# Minibinder substitutions against an alphaproteobacterial globin

The target is a globin from Alphaproteobacteria.

Target sequence: MTQAAARVVPFEAVGGAQGVRRIVDRFYDLMDSVPAYRELRALHADDLRPMRASLAGFLTGWLGGPRDWFDAHPGKCMMSAHAPIAIDAITAEQWIGAMSAAMRDVAVDQPIAEQMETAFQAMASAMIHH

Starting binder: SSEEEMEEEFEEASKSPEGRFDFIARLALALAEEDNPEIKRLIEEMLRNFDDPEKLEELFRRLLKALQ

This is the structural model for those sequences.
Amino acid sequence: MTQAAARVVPFEAVGGAQGVRRIVDRFYDLMDSVPAYRELRALHADDLRPMRASLAGFLTGWLGGPRDWFDAHPGKCMMSAHAPIAIDAITAEQWIGAMSAAMRDVAVDQPIAEQMETAFQAMASAMIHH
Amino acid sequence: SSEEEMEEEFEEASKSPEGRFDFIARLALALAEEDNPEIKRLIEEMLRNFDDPEKLEELFRRLLKALQ
């Protein structure tokens, strides 16, 4: 019996605003504390609070939630916001690794977590080679 | 149709490089489950070329064909 597939907005699938905050907070906690991510951490200022807010805003809009971050940052995107920072394969791999671990740690549903990882890999590849 | 909706979104997004990148990033998420390696490659190439409108339009047409 084929059921009509209900399209779940990815934002709802990760648990809405609360889910995004859990992912982002865990991601930056891992980056700040796990030695395997030290090269990535070194690219960031000592105070990560602005980065936590920025990533939460980006993810919220990207996943189909409210687009407040994009409305407040016209002319900016992940690519243009990171243009002054040298991104290489090592730090991109650490970023994706820390994000994947964060999603596992806060129990993001596996199908949406895998979709997000695939998309992050595509975006990271573009940032390295742009 | 779904293809017509994507074309309309692409045209609106094409008004700025930032709009193009955002549109393609959302495509990367929406198409993450596709097994076709050409689709994966095309999305990456579109992300790299988001600031080249002529190249991006060529890549988008190839993406639409690959989705048939």

All structures and binding effects here are computed predictions, and none has been measured in an experiment.

## Binder helix 3 and target A122

Q: What happens when the starting binder receives F10→Y/E44→I?

A: Predicted binding is improved, and this variant becomes the parent, the design to beat. Binder position 10, in helix 1, has no lasting target contact with either ring. Position 44, in helix 3, rests against target A122 before and after. Isoleucine plausibly suits that methyl group better than charged glutamate does, though the two substitutions share the credit.

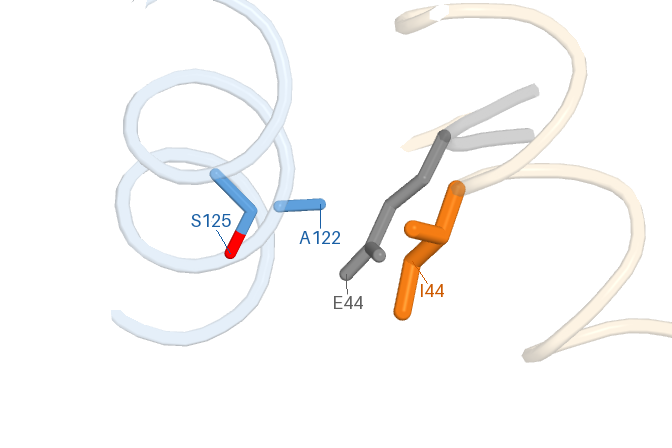
E44→I beside target A122 and S125, with the old side chain gray, the new one orange and target residues blue. Only one of the repeated predictions is pictured each time, with dashes for its possible hydrogen bonds; a bond that most other predictions lack is treated as absent in the text.

Q: How does the new parent respond to E18→M/L47→A?

A: Predicted binding is sharply reduced, so the parent stays. In the parent, E18 on helix 2 touches target C77, while L47 on helix 3 covers target A122, M123 and A126. The variant cannot be placed reliably on the target. Alanine may be too short for that nonpolar patch, but the methionine could also contribute.

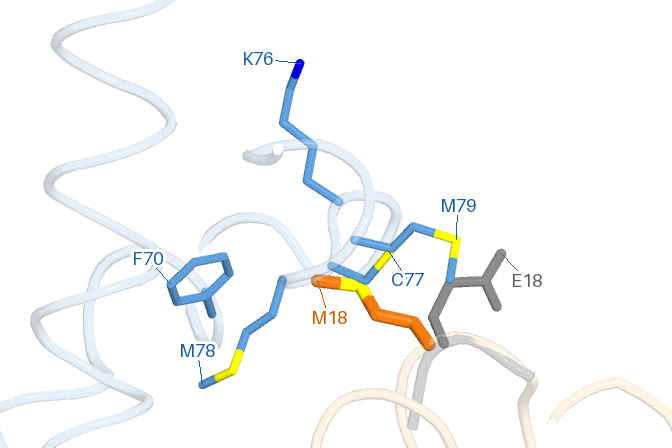
E18→M near target K76, C77 and M78, with the variant overlaid on the parent's pose.

Q: What about I44→A/L47→M, both in helix 3?

A: The pair is computed to be strongly unfavorable and is dropped. Binder M47 reaches the same target residues as leucine did, whereas A44 loses its hold on target A122. That suggests position 44 needs some bulk, although flexible methionine may also fit less snugly at 47.

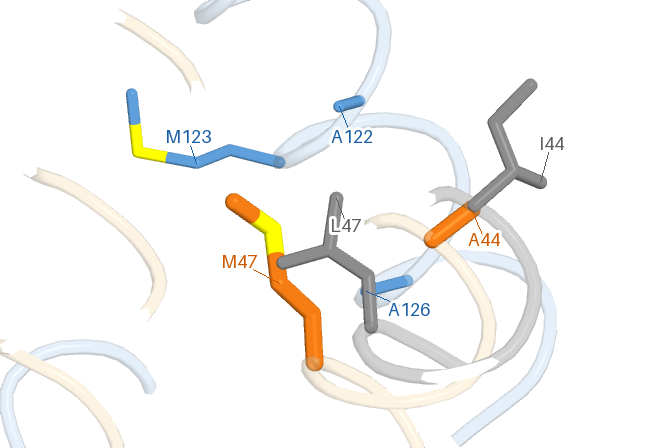
L47→M/I44→A facing target A122, M123 and A126.

## Binder helix 2 and the interface loops

Q: Where does D22→S/E33→I leave the design?

A: Predicted binding is reduced, and the parent is kept. Binder position 22, in helix 2, trades contact with target M78 for target F70. In the following loop, I33 still touches target Q115 but cannot make glutamate's side-chain hydrogen bond. Binder F21 also loses target M123, so a shift in the neighboring packing may be part of the cost.

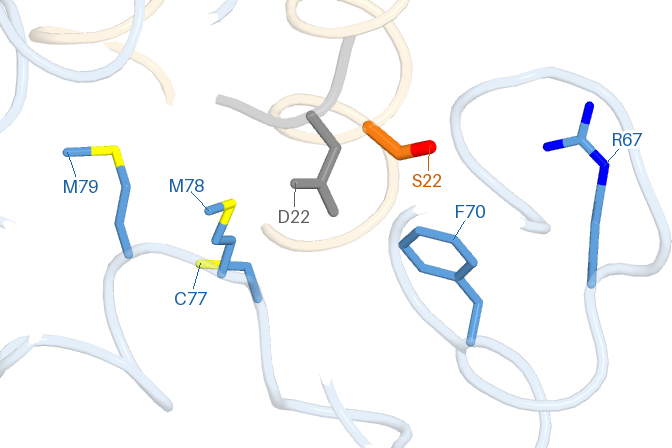
D22→S among target R67, F70 and M78.

Q: How does A25→V/F50→P fare?

A: It is far inferior by the computed score and goes no further. The parent's A25, in helix 2, makes a backbone hydrogen bond to target W62, and F50, in the loop after helix 3, lies against target M79. No dependable complex emerges for the variant. Branched valine might crowd the close approach to W62, while proline removes an aromatic ring and constrains the loop.

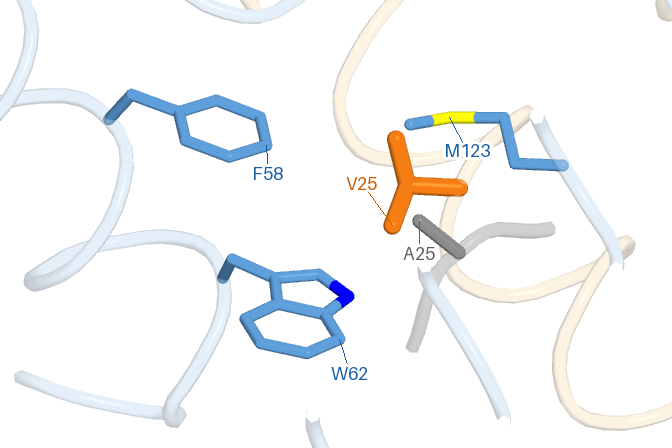
A25→V beside target F58, W62 and M123.

Q: What follows from E18→K/A28→M/F50→G?

A: Predicted binding is greatly reduced, leaving the parent in place. The original binder residues touch target C77, A119 and M79, respectively, but the variant's position on the target is uncertain. It reverses a charge, enlarges a small helix 2 residue and strips a side chain from the loop. Any of these could be responsible.

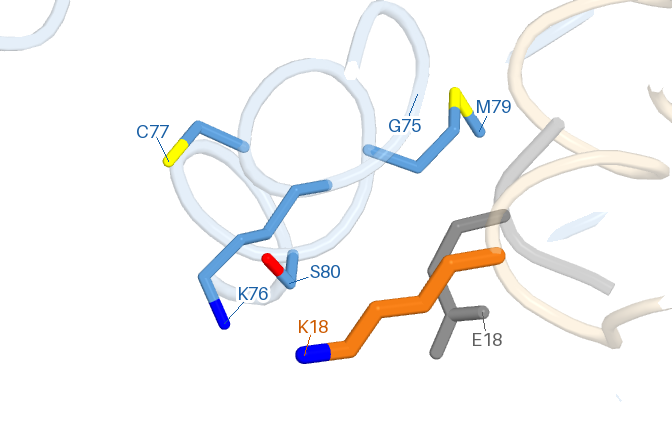
E18→K near target G75, K76 and C77.

Q: And if helix 2 takes two amides, F21→N/R26→Q?

A: The result is computed to be highly unfavorable, and neither is retained. Binder F21 had nestled against target M79 and M123, while R26 touched target W62 and sat near the like charge of target R67. The variant finds no trustworthy binding arrangement. Any relief of repulsion is probably outweighed by putting a small polar group between the methionines.

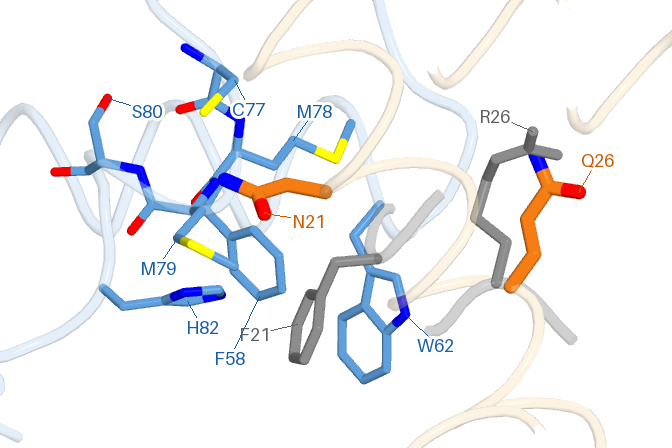
F21→N/R26→Q near target W62, M78 and M79, with the variant overlaid on the parent's pose.

Q: What is the effect of E9→A/F50→Y?

A: Predicted binding is essentially unchanged, so the parent remains. Binder position 9, in helix 1, has no regular target contact in either form. Y50 does not maintain the contact that phenylalanine made with target M79. Since little seems to be lost, that particular contact may be dispensable.

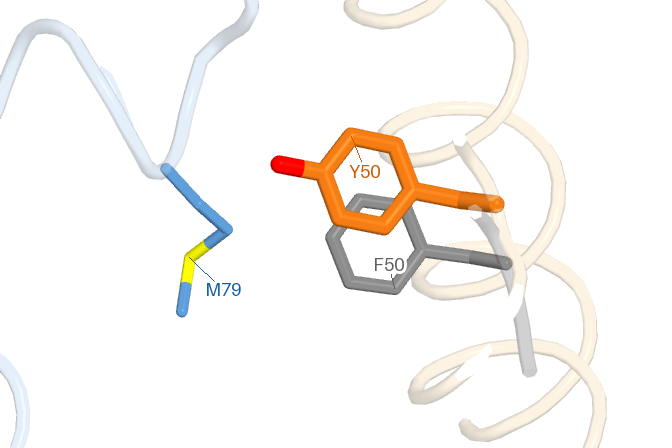
F50→Y beside target M79.

## The target's methionine-rich patch and its surroundings

Q: What does S2→A/F21→W do?

A: Predicted binding is improved, and both substitutions enter the parent. Binder position 2, in helix 1, stays clear of the target. At 21, phenylalanine touched target M79 and M123, whereas tryptophan meets target F58, M78 and M123. The larger ring probably fills this aromatic and sulfur-rich surface more fully, although a contribution from A2 cannot be excluded.

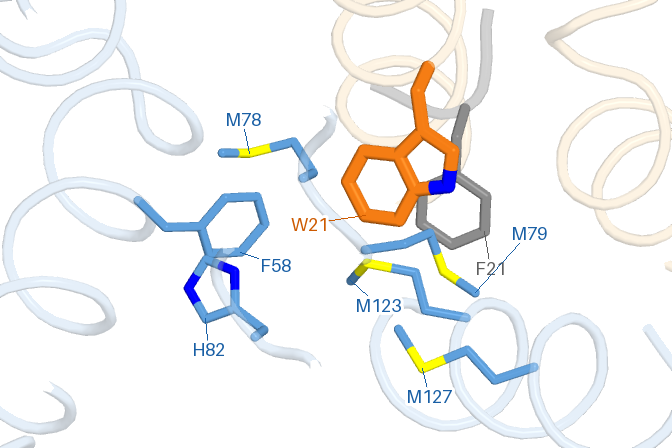
F21→W among target F58, M78, M79 and M123.

Q: With W21 in place, how does E18→D/L47→F/F50→R compare?

A: By the computed score it is much inferior, and it is set aside. Binder position 18 moves from target K76 to C77. Position 50 gives up target C77 and, as arginine, only grazes target M79. F47 keeps leucine's partners, target A122, M123 and A126, though touching the same residues need not mean fitting equally well. The contacts single out no one cause.

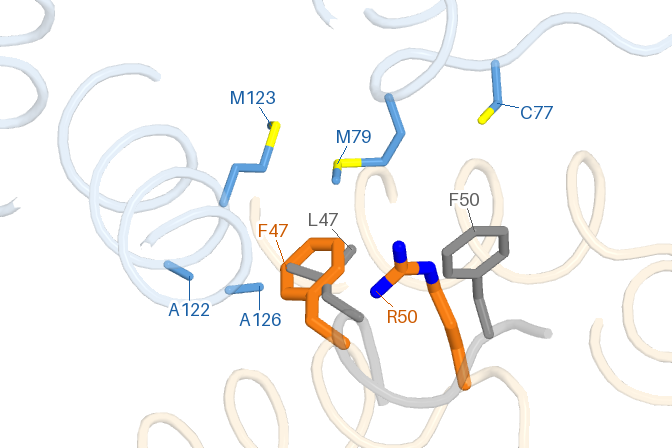
L47→F/F50→R with target C77, M79, A122, M123 and A126.

Q: What comes of A25→V/L29→P/R48→W?

A: The combination is computed to be very unfavorable, and the parent stands. Besides A25's bond to target W62, the parent has L29 seated among target P10, W62, Q115 and M116. Its R48, in helix 3, hydrogen-bonds to the backbone of target S125 and touches target A126 and H129. The variant has no reliably modelled placement. Proline is a natural suspect because it disrupts helices, but the other two substitutions may matter too.

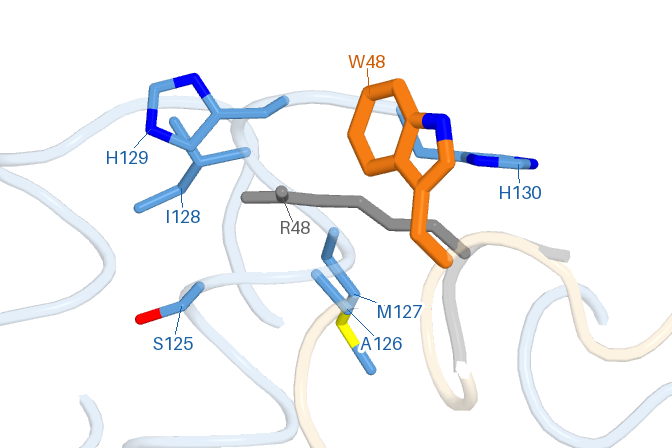
R48→W near target S125, A126 and H129, with the variant overlaid on the parent's pose.

## The binder's loops and helix 4

Q: What is the outcome of E33→G/L56→F/R61→E?

A: This variant is superior by the computed score, and all three substitutions are carried forward. Glycine at binder position 33 gives up both the hydrogen bond and the packing with target Q115. Positions 56 and 61, in helix 4, make no sustained target contact before or after. The contacts therefore do not explain the gain, which might come from loop geometry or the binder's own fold. The bond to Q115 appears to be optional.

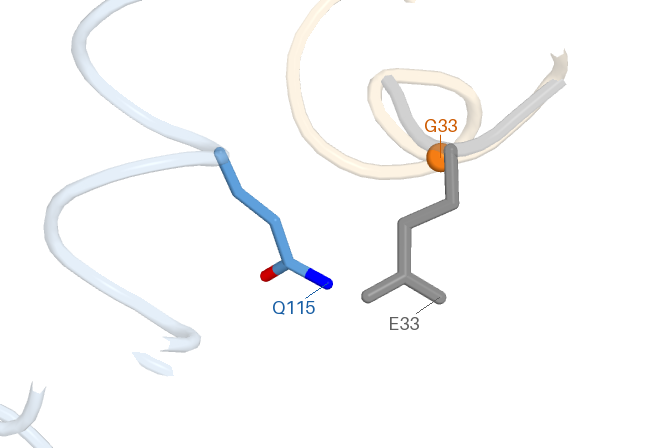
E33→G beside target Q115.

Q: How about F50→Y/P53→E/Q68→N?

A: Predicted binding stays about the same, and the parent is not replaced. Binder Y50 only brushes target M79, where phenylalanine sat against it. Position 53 in helix 4 and position 68 at the chain's end have no persistent target partners in either design. Once again, tyrosine at 50 seems tolerated.

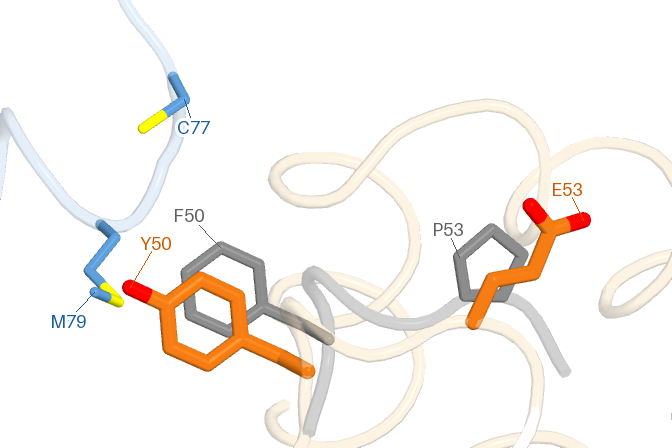
F50→Y/P53→E with target C77 and M79.

## The target helix from Q115 to A126

Q: What happens with A28→V/A32→Q/I44→A?

A: Predicted binding is markedly reduced, so none is kept. Binder V28 adds target M123 to its contact with target A119, while Q32, in the loop, keeps target T118 but loses Q115. I44 had spanned target A122, S125 and A126, yet alanine scarcely reaches A126. Binder L29 also loses target M116, and R48 loses its bond to target S125. Adding bulk at one end while removing it at the other may unseat the binder from this helix.

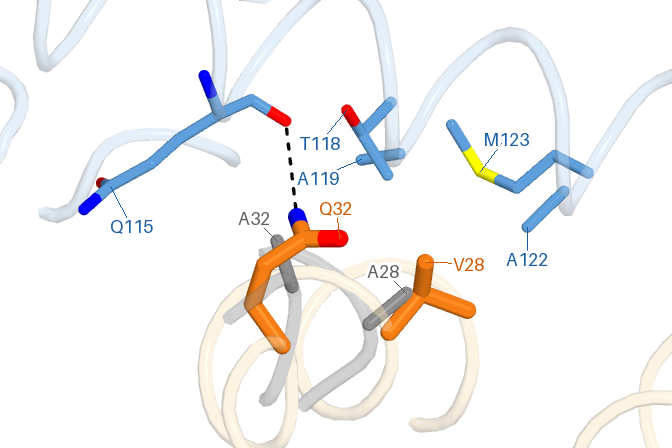
A32→Q/A28→V along target Q115, T118, A119, A122 and M123.

Q: How does the parent take W21→F/L47→A?

A: The pair is computed to be strongly unfavorable and is not adopted. Binder F21 keeps target M78, M79 and M123 and adds M127, but loses F58. A47 retains only target M123. Binder A25 picks up that same methionine, while R48's bond to target S125 disappears. The new contacts apparently cannot make up for shrinking two hydrophobic side chains.

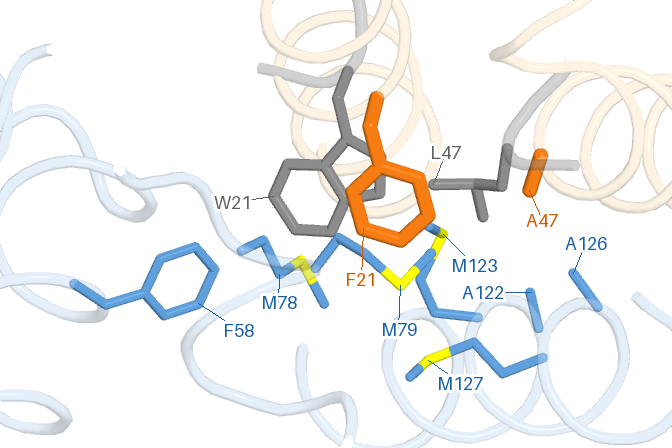
W21→F/L47→A around target F58, M78, M79, M123 and A126.

Q: What if helix 3 receives I44→F/L47→I/R48→M?

A: Predicted binding is heavily reduced, and the parent carries on. The original three residues cover target A122, M123, S125 and A126, with R48 bonded to the S125 backbone. No credible bound structure results for the variant. All three replacements are hydrophobic, so nonpolar character alone seems insufficient here. Shape may matter, as may the hydrogen bond that methionine cannot donate.

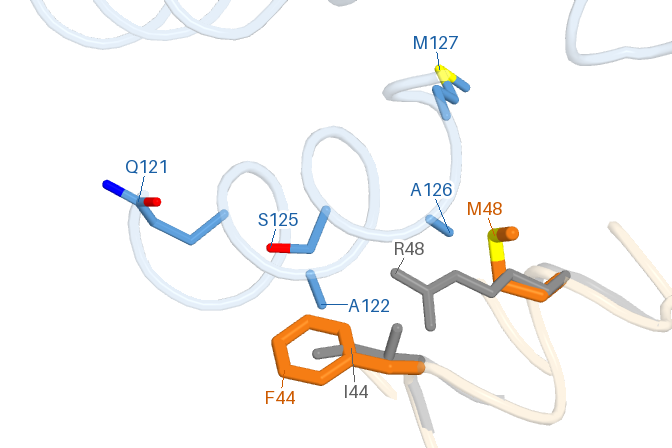
R48→M/I44→F near target A122, S125 and A126, with the variant overlaid on the parent's pose.

Q: Where does E18→Q/L47→A stand?

A: It is far inferior to the parent by the computed score and is discarded. Binder Q18 weakens the contact with target G75, and A47 keeps only a faint touch on target A126. Binder R48 trades its bond to target S125 for a backbone hydrogen bond with target H130, which binder F50 now also touches. Binder W21 loses target F58. Every variant with L47→A has fared badly, which implicates it, though it never appears alone.

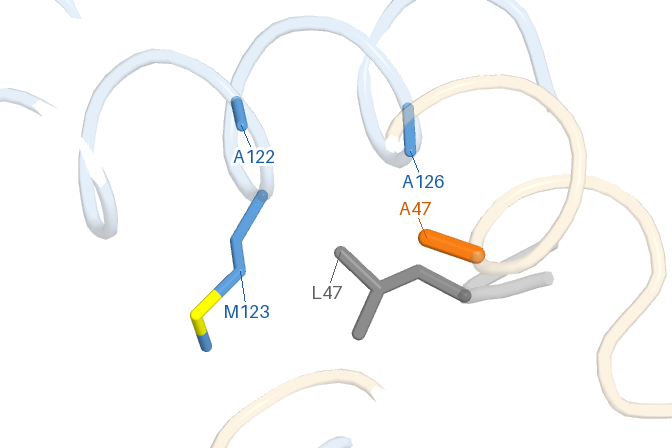
L47→A facing target A122, M123 and A126.

## Binder helix 2 beside target W62

Q: What does W21→F/L29→F produce?

A: Predicted binding is greatly reduced, and the parent is retained. Binder F29 keeps all of leucine's partners, adds target L63 and makes a backbone hydrogen bond to target Q115. Meanwhile F21 holds only target F58, losing M78, M79 and M123. The larger ring at 29 may displace helix 2 just as the smaller ring at 21 shortens its reach.

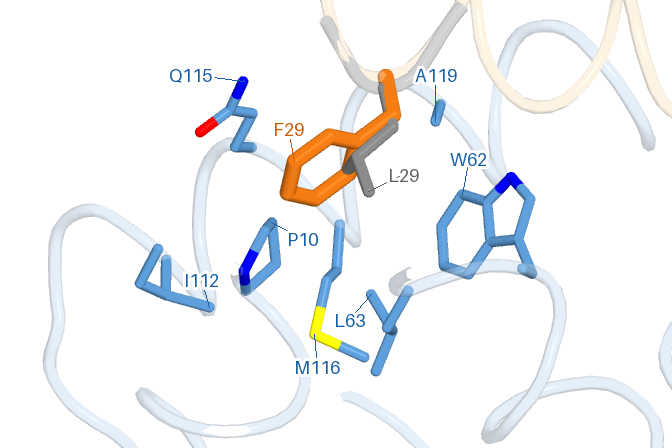
L29→F among target P10, W62, L63, Q115 and M116.

Q: What is the result of R26→I/L29→F?

A: This pair is computed to be highly unfavorable, so the parent stays. Binder I26 removes the like charge near target R67 and rests against target W62, and F29 makes the same extra contacts as before. However, binder W21 loses target F58 and I44 loses target S125. Both F29 variants lose contacts at position 21, suggesting that local gains at 29 disturb the wider fit.

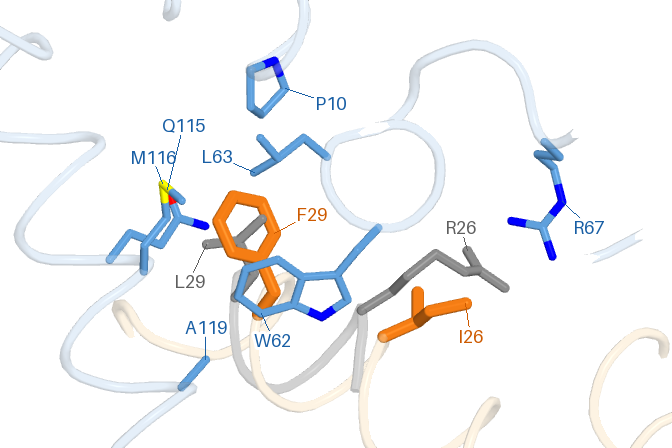
L29→F/R26→I near target P10, W62, L63, R67 and Q115.

## The whole interface

The best design carries S2→A/F10→Y/F21→W/E33→G/E44→I/L56→F/R61→E. Its predicted binding is greatly improved over the start, and its interface is modelled with confidence.

Final binder: SAEEEMEEEYEEASKSPEGRWDFIARLALALAGEDNPEIKRLIIEMLRNFDDPEKFEELFERLLKALQ

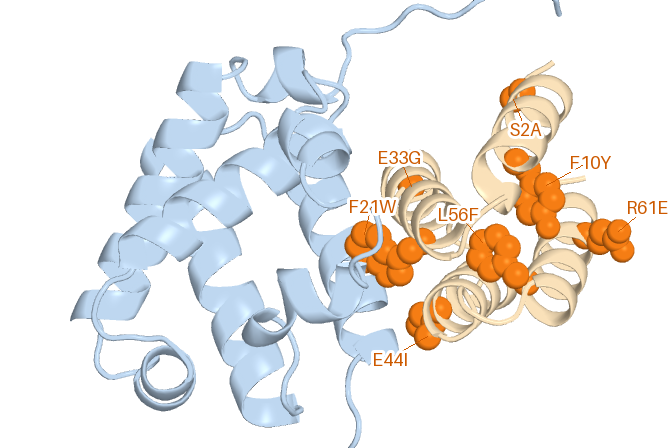
The final complex, with the target pale blue, the binder pale orange and side chains that differ from the start as orange spheres.

The predictions favor a closely fitted, mostly nonpolar face on binder helices 2 and 3, though every preference is inferred from combined substitutions. On helix 2, they favor tryptophan at 21 against target F58, M78, M79 and M123, and leucine at 29 among target P10, W62, Q115 and M116. Small alanines at binder 25, 28 and 32 allow a close approach to target W62, A119 and Q115/T118, respectively. Binder D22 forms a salt bridge with target R67, and neither variant that removes the nearby R26 charge comes out ahead.

On helix 3, they favor isoleucine at 44 and leucine at 47 over the target surface from A122 to A126, with arginine at 48 bonding to the target S125 backbone. At the edges, binder 33 can do without its hydrogen bond, 50 accepts phenylalanine or tyrosine, and no variant replacing E18 matches its parent.

The predictions argue against shrinking binder 21, 44 or 47, enlarging 25, 28 or 29, and placing proline in helix 2. They also disfavor adding a local contact at the expense of the fit across both helices.